Mutations in a minibinder against aminoacyl carrier protein 2

The starting design is an 80-residue minibinder with three helices, and the modelling cannot say with any assurance how it sits on its target, aminoacyl carrier protein 2 from Bradyrhizobium diazoefficiens.

Target sequence: MHNTAINVQNRVLSVVRSVLQQNAISADVHPESRLVDIGLSSMGMVELMLKVEAEFDLILPQFEITPENFRSVKAMERMILNQLGSGSG

Starting binder: SIEEEIQELLDALREKKKGLKEVLKQGPNPLADKFIRAIDTVLEIAEAGDEDPYLLYFKALAVARRAPNLLKEVAAEAAQ

Predicted structure:
């Protein structure tokens, strides 16, 4: 888990920053940054969700699409680790 | 504002619903029916007006994110 957990957070950060750049948003994003504060539009949030799914080869269940899970990169990391752990079990 | 973002998502869902109804005119499609029901549920919650805006927003996002994959799934269903 040690190497995988570090990789997940950095990969999520990269995806978020890519979406911000594509939407011309200049914001510093750290693992604890609140995503509602950085200015993504609804279409930007959809794009983020799709890019996260593509990055990790996941399809997120609708019940995982919550304000809590998408609050921050750190929250998304926990959600993704749970999904990857479920897939192995 | 969150209210403007919600309205944009609801408008997008209404447009997607129109496309799904066109699919149903060409024959039964259980997947199209399922997505119409999901869209209608979100629209009904929005019409009731008593849902927390952030919760409504993420419910609408959950349905809207299926839009890029919907055409592929519906086309695959029709091809069987």
């Amino acid at each position: 888990m040690h190497n995988t957990a570090i990789n997940v957070q950095n990969r999520v950060l990269s995806v978020v920053r890519s979406v911000l750049q594509q939407n011309a948003i200049s914001a510093d994003v750290h693992p604890e940054s609140r995503l509602v504060d950085i200015g993504l539009s609804s279409m930007g949030m959809v794009e983020l969700m799709l890019k996260v799914e593509a990055e990790f080869d996941l399809i997120l269940p609708q019940f995982e699409i919550t304000p809590e899970n998408f609050r921050s990169v750190k929250a998304m990391e926990r959600m993704i680790l749970n999904q990857l752990g479920s897939g192995s079990g | 504002s969150i209210e403007e973002e919600i309205q944009e998502l609801l408008d997008a869902l209404r447009e997607k619903k129109k496309g799904l109804k066109e699919v149903l005119k060409q024959g039964p499609n259980p997947l199209a029916d399922k997505f119409i029901r999901a869209i209608d549920t979100v629209l009904e919650i929005a019409e009731a007006g008593d849902e927390d805006p952030y919760l409504l927003y993420f419910k609408a996002l959950a349905v809207a994110r299926r839009a890029p994959n919907l055409l592929k799934e519906v086309a695959a269903e029709a091809a069987q």

Every structure and binding effect described here is computed, not measured. Each mutant is built on and compared with the template, meaning the best design up to that point.

1. In simulations of the complex, the V63L mutant probably binds less favorably than the template. The mutation enlarges a hydrophobic side chain on binder helix 3, but neither version settles into a reliable position on the target, so there are no contacts to explain the difference. V63 stays.

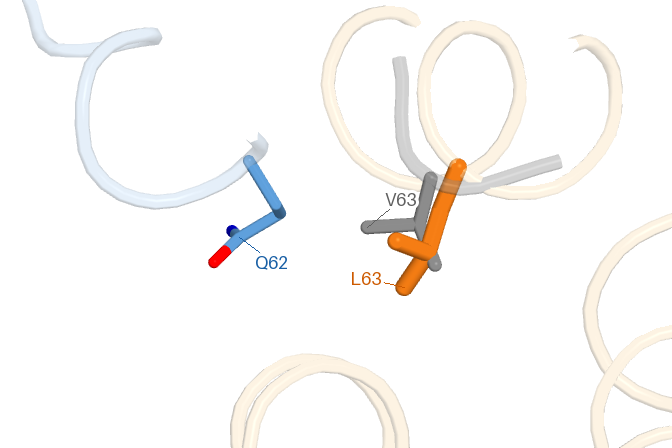
V63L near target Q62, with the old binder laid onto the new pose, the old side chain gray, the new one orange and target residues blue. Throughout, dashed lines are the polar contacts of just the one model drawn; the text goes by what most predictions agree on, which may be fewer bonds.

2. According to the prediction, the F58I mutant probably binds worse than the template. An aromatic ring on helix 3 gives way to a smaller, branched side chain. That may cost useful hydrophobic surface, although with both placements uncertain this is only a guess. We keep F58.

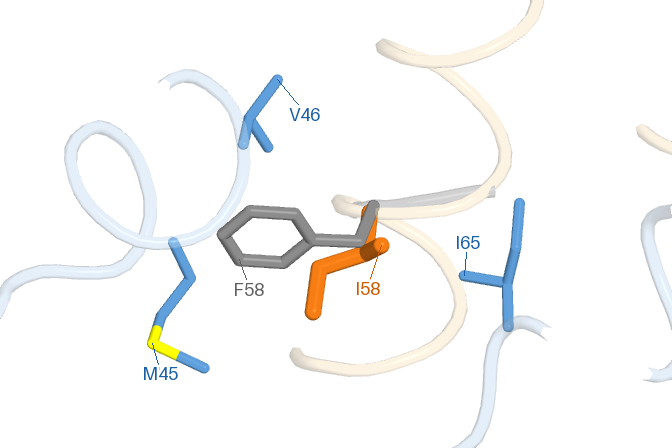
F58I with target M45, V46 and I65, the old binder superimposed on the new pose.

3. Take R65K next, which is predicted to help binding. Where the arginine version had no dependable placement, helix 3 now lies against the target in a defined way. Binder K65 rests on target M49, L50 and I65 and forms a salt bridge with target E53. Both residues are positive, so the difference is presumably shape: lysine's slender chain may cross this hydrophobic patch more easily than one ending in a broad guanidinium group. This mutant becomes the template.

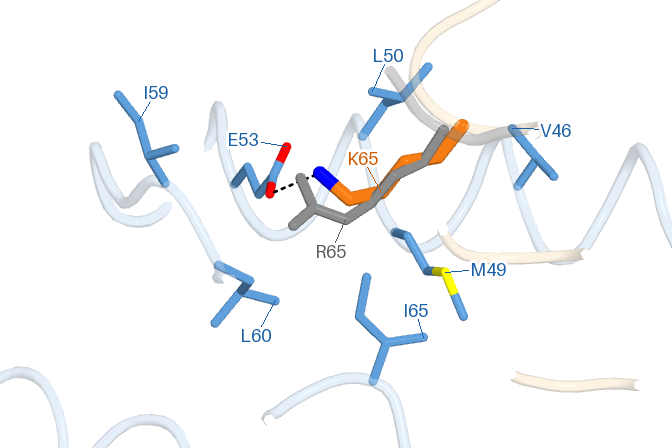
R65K among target M49, L50, E53, L60 and I65.

4. In the model, L61A renders the binder far less sticky toward the target. Binder L61, on helix 3, lies against target S42, M45 and M49, and with alanine there the complex loses its defined arrangement. In this background, the binder seems to depend on leucine's reach toward the methionines. The template keeps L61.

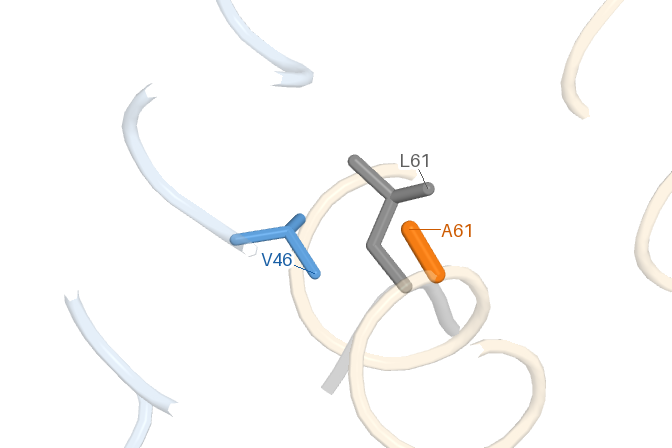
L61A with target V46, the old binder overlaid on the new pose.

5. Simulated with the target, the A64L mutant binds about as favorably as the template. On helix 3, A64 only grazes target V46, whereas leucine packs properly against it. Meanwhile binder F58 loses contact with target M45, and binder L61 with target S42, so the gain and losses may cancel. The mutation is not carried forward.

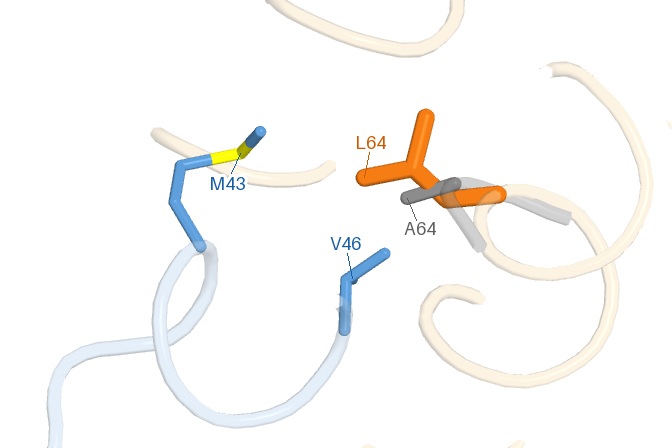
A64L beside target M43 and V46.

6. The prediction has the mutant combining A38D, Y54S, L61A and R66D binding better than the template. On helix 2, D38 brushes target Q62, where alanine had no lasting contact. On helix 3, S54 gives up most of the tyrosine's packing against target P67, A61 retains only target M49, and D66 hydrogen-bonds to target Q62, which arginine simply leaned on. Elsewhere, binder E5 meets target S41, binder Y57 meets target M45, and binder K65 gains a hydrogen bond to the backbone of target L60. L61A, so damaging alone, is tolerated in this company, perhaps because the binder seats itself a little differently. No single mutation can take the credit, and all four enter the template.

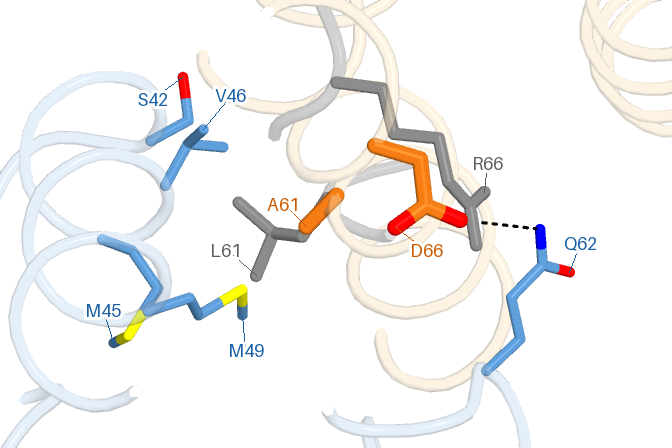
L61A and R66D with target S42, M45, V46, M49 and Q62.

7. Now consider E5L, which leaves predicted binding about where it was. On helix 1, E5 lies against target S41 and S42 and hydrogen-bonds with both the side chain and backbone of S42. Leucine keeps the S41 packing and the bond made through its own backbone, but its side chain cannot hydrogen-bond. Binder E8 picks up packing and hydrogen bonds with target S42, which plausibly compensates. E5 stays.

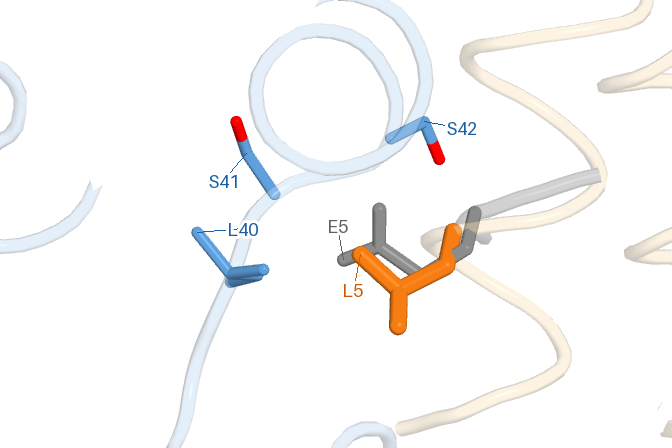
E5L alongside target L40, S41 and S42.

8. As modelled, E8K makes the binder no more or less sticky. Glutamate and lysine alike only skim target S42 and M43 from helix 1, suggesting that charge matters little at this edge of the interface. The template is unchanged.

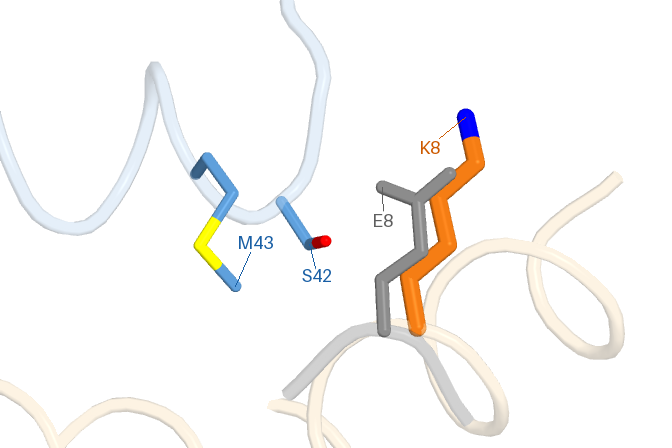
E8K near target S42 and M43.

9. In simulations, the mutant carrying E8L, L9N, A62S and N69K binds far less favorably than the template. Beforehand, binder E8 is only loosely in touch with target S42 and M43, as is binder N69 with target L50, E53 and I59. The firmer contacts are binder L9 against target S42 and binder A62 against target Q62 and I65. The mutant has no reliable placement. Making those packed side chains polar is a plausible cause, but the four effects cannot be separated, and none of the mutations is kept.

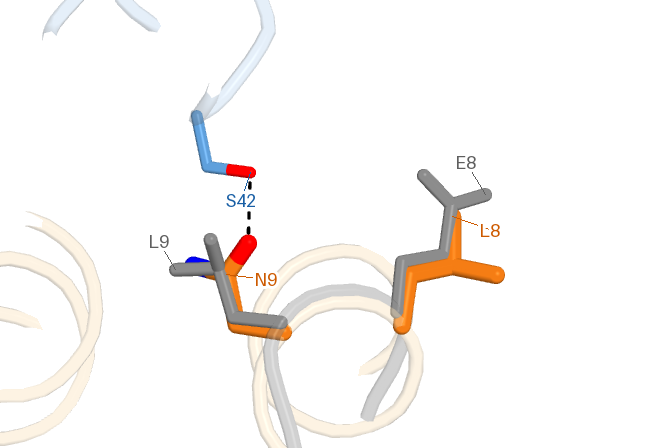
L9N and E8L with target S42, the old binder laid onto the new pose.

10. By the prediction, the A62L mutant binds far worse than the template. The methyl group of A62 sits against target Q62 and I65, and with leucine the model no longer finds a clear docking position. Helix 3 probably comes too close to the target here to admit a bulky side chain. We keep A62.

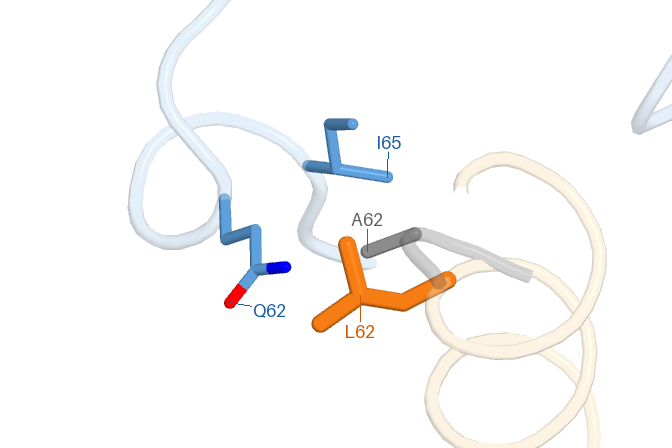
A62L with target Q62 and I65.

11. Turning to F58V, we find that it badly hurts computed binding. In the template, the F58 ring reaches from helix 3 into a largely hydrophobic patch formed by target M49, I65, T66, P67 and F70. The valine mutant cannot be placed with confidence. A short, branched side chain likely cannot span this surface, which would also fit the probable loss with isoleucine earlier. F58 remains.

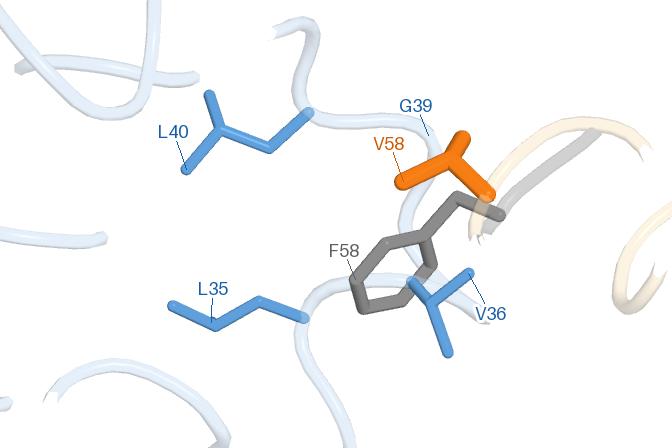
F58V with target L35, V36, G39 and L40, the old binder superimposed on the new pose.

12. In the modelled complex, P68I renders the binder far stickier. Proline hardly reaches target L50, while isoleucine packs against it. Binder D38 also gains a hydrogen bond to target Q62, and binder L55 comes to rest on target P67. Isoleucine suits a leucine partner and restores the backbone NH that proline lacks, so both better packing and a more regular helix 3 may contribute. P68I joins the template.

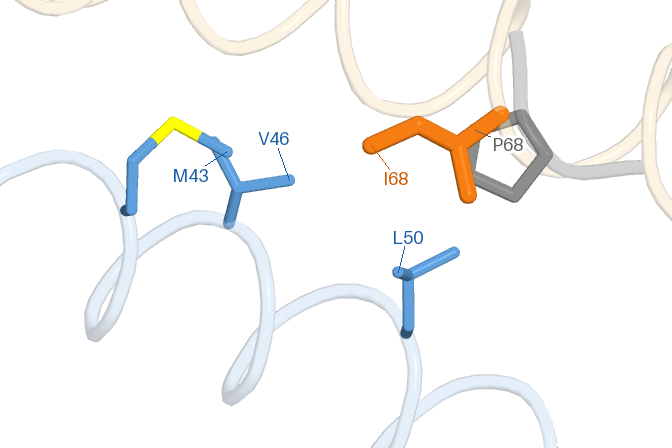
P68I with target M43, V46 and L50.

13. Simulated in this new background, the E8K mutant binds about as favorably as the template. Either side chain makes only glancing contact with target S42, so again the charge reversal appears to have little to act on. E8 stays.

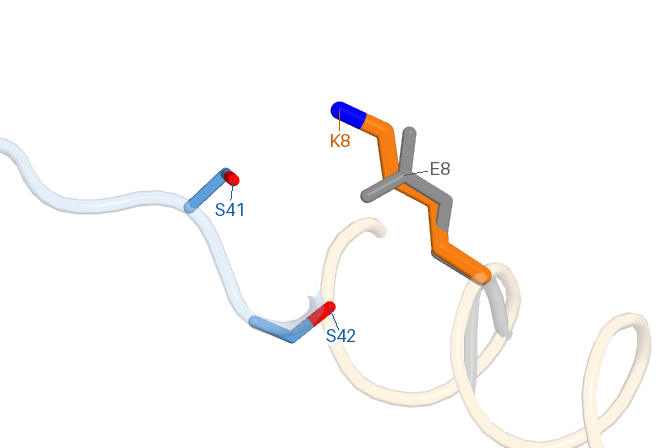
E8K near target S41 and S42.

14. According to the prediction, the mutant with E8K, D33E, A64L and V74A binds much as the template does. Binder K8 just brushes target S42 and M43, while position 33 on helix 2 and position 74 on helix 3 make no persistent contact before or after. L64 turns a light touch on target V46 into packing against M43 and V46, and binder K65 gains contact with target I65. The contacts do not explain why this extra packing brings no benefit, though it echoes A64L alone. The template stands.

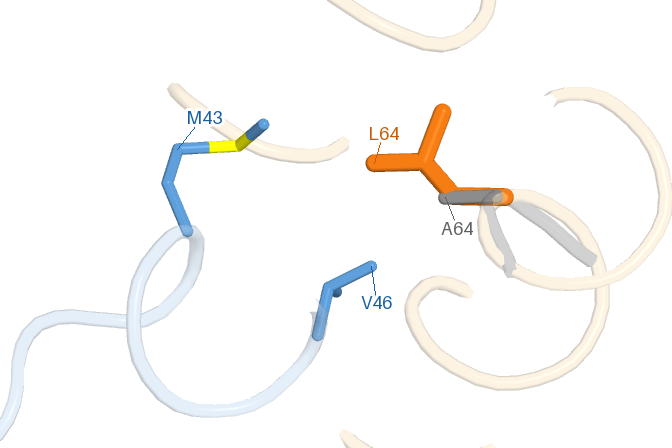
A64L with target M43 and V46.

15. Let's look at G19A, P30E, S54A and K59S, which together make little difference to predicted binding. Binder positions 19, 30 and 59, on helices 1, 2 and 3 respectively, do not steadily engage the target in either form. A54 sits more firmly on target P67 than serine did, and binder E8 gains packing with target M43. Against that, binder E5 loses its packing and side-chain hydrogen bonds with target S42, and binder D66 comes near the like charge of target E53. These changes may offset one another, and none of the mutations is retained.

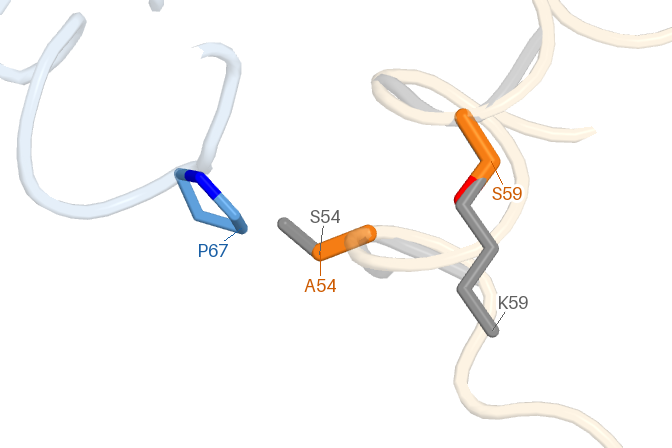
S54A and K59S with target P67.

16. In the model, E5Y, E8Y, K34L and K65R together render the binder far less sticky, and its position on the target becomes uncertain. In the template, binder E8 and K34 only graze target S42 and Q62, respectively. More is at stake with binder E5, hydrogen-bonded to target S42, and binder K65, which lies on target L50, pairs with E53 and bonds to the L60 backbone. The return to arginine is a reasonable suspect given mutant 3, but this combination does not isolate it. We keep the template.

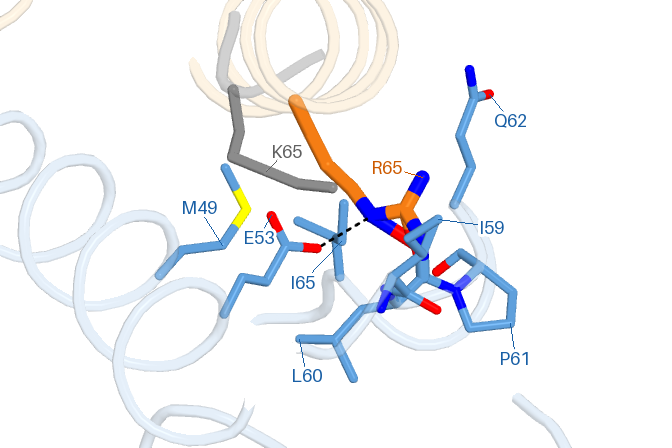
K65R amid target M49, E53, I59, L60, Q62 and I65.

The best design overall is mutant 12, which carries A38D, Y54S, L61A, R65K, R66D and P68I. It is predicted to bind far better than the start, through a well-defined interface.

Final binder: SIEEEIQELLDALREKKKGLKEVLKQGPNPLADKFIRDIDTVLEIAEAGDEDPSLLYFKAAAVAKDAINLLKEVAAEAAQ

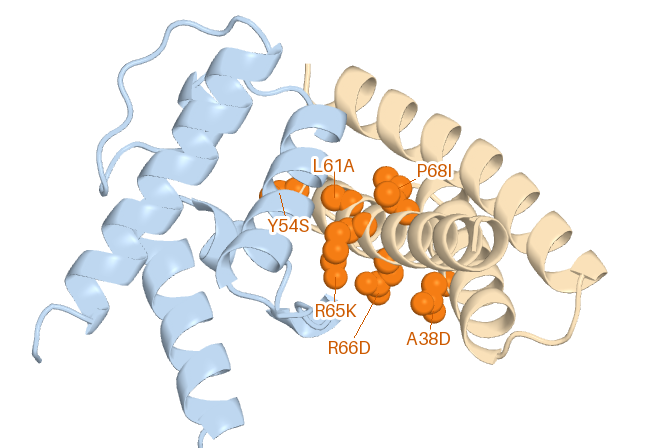
The whole final complex, with the target pale blue, the binder pale orange and the side chains that differ from the start as orange spheres.

The predictions favor an interface carried by binder helix 3. The clearest preferences are the aromatic F58 on the patch around target M45, M49, I65, P67 and F70, a small A62 against target Q62 and I65, a lysine at 65 reaching target E53 and the L60 backbone, and a hydrophobic isoleucine at 68 on target L50.

The supporting contacts are less well tested individually. Binder D38 and D66 hydrogen-bond to target Q62, and binder N69 to target E53, while binder L55, Y57 and A61 cover target P67, M45 and M49, respectively. From helix 1, E5 and L9 meet target S42 and A12 meets target M43.

The predictions argue against smaller branched residues at binder position 58, bulk at 62, arginine at 65 and proline at 68. Alanine at 61 is tolerated only alongside other changes, and neither leucine at 64 nor lysine at 8 is expected to improve binding.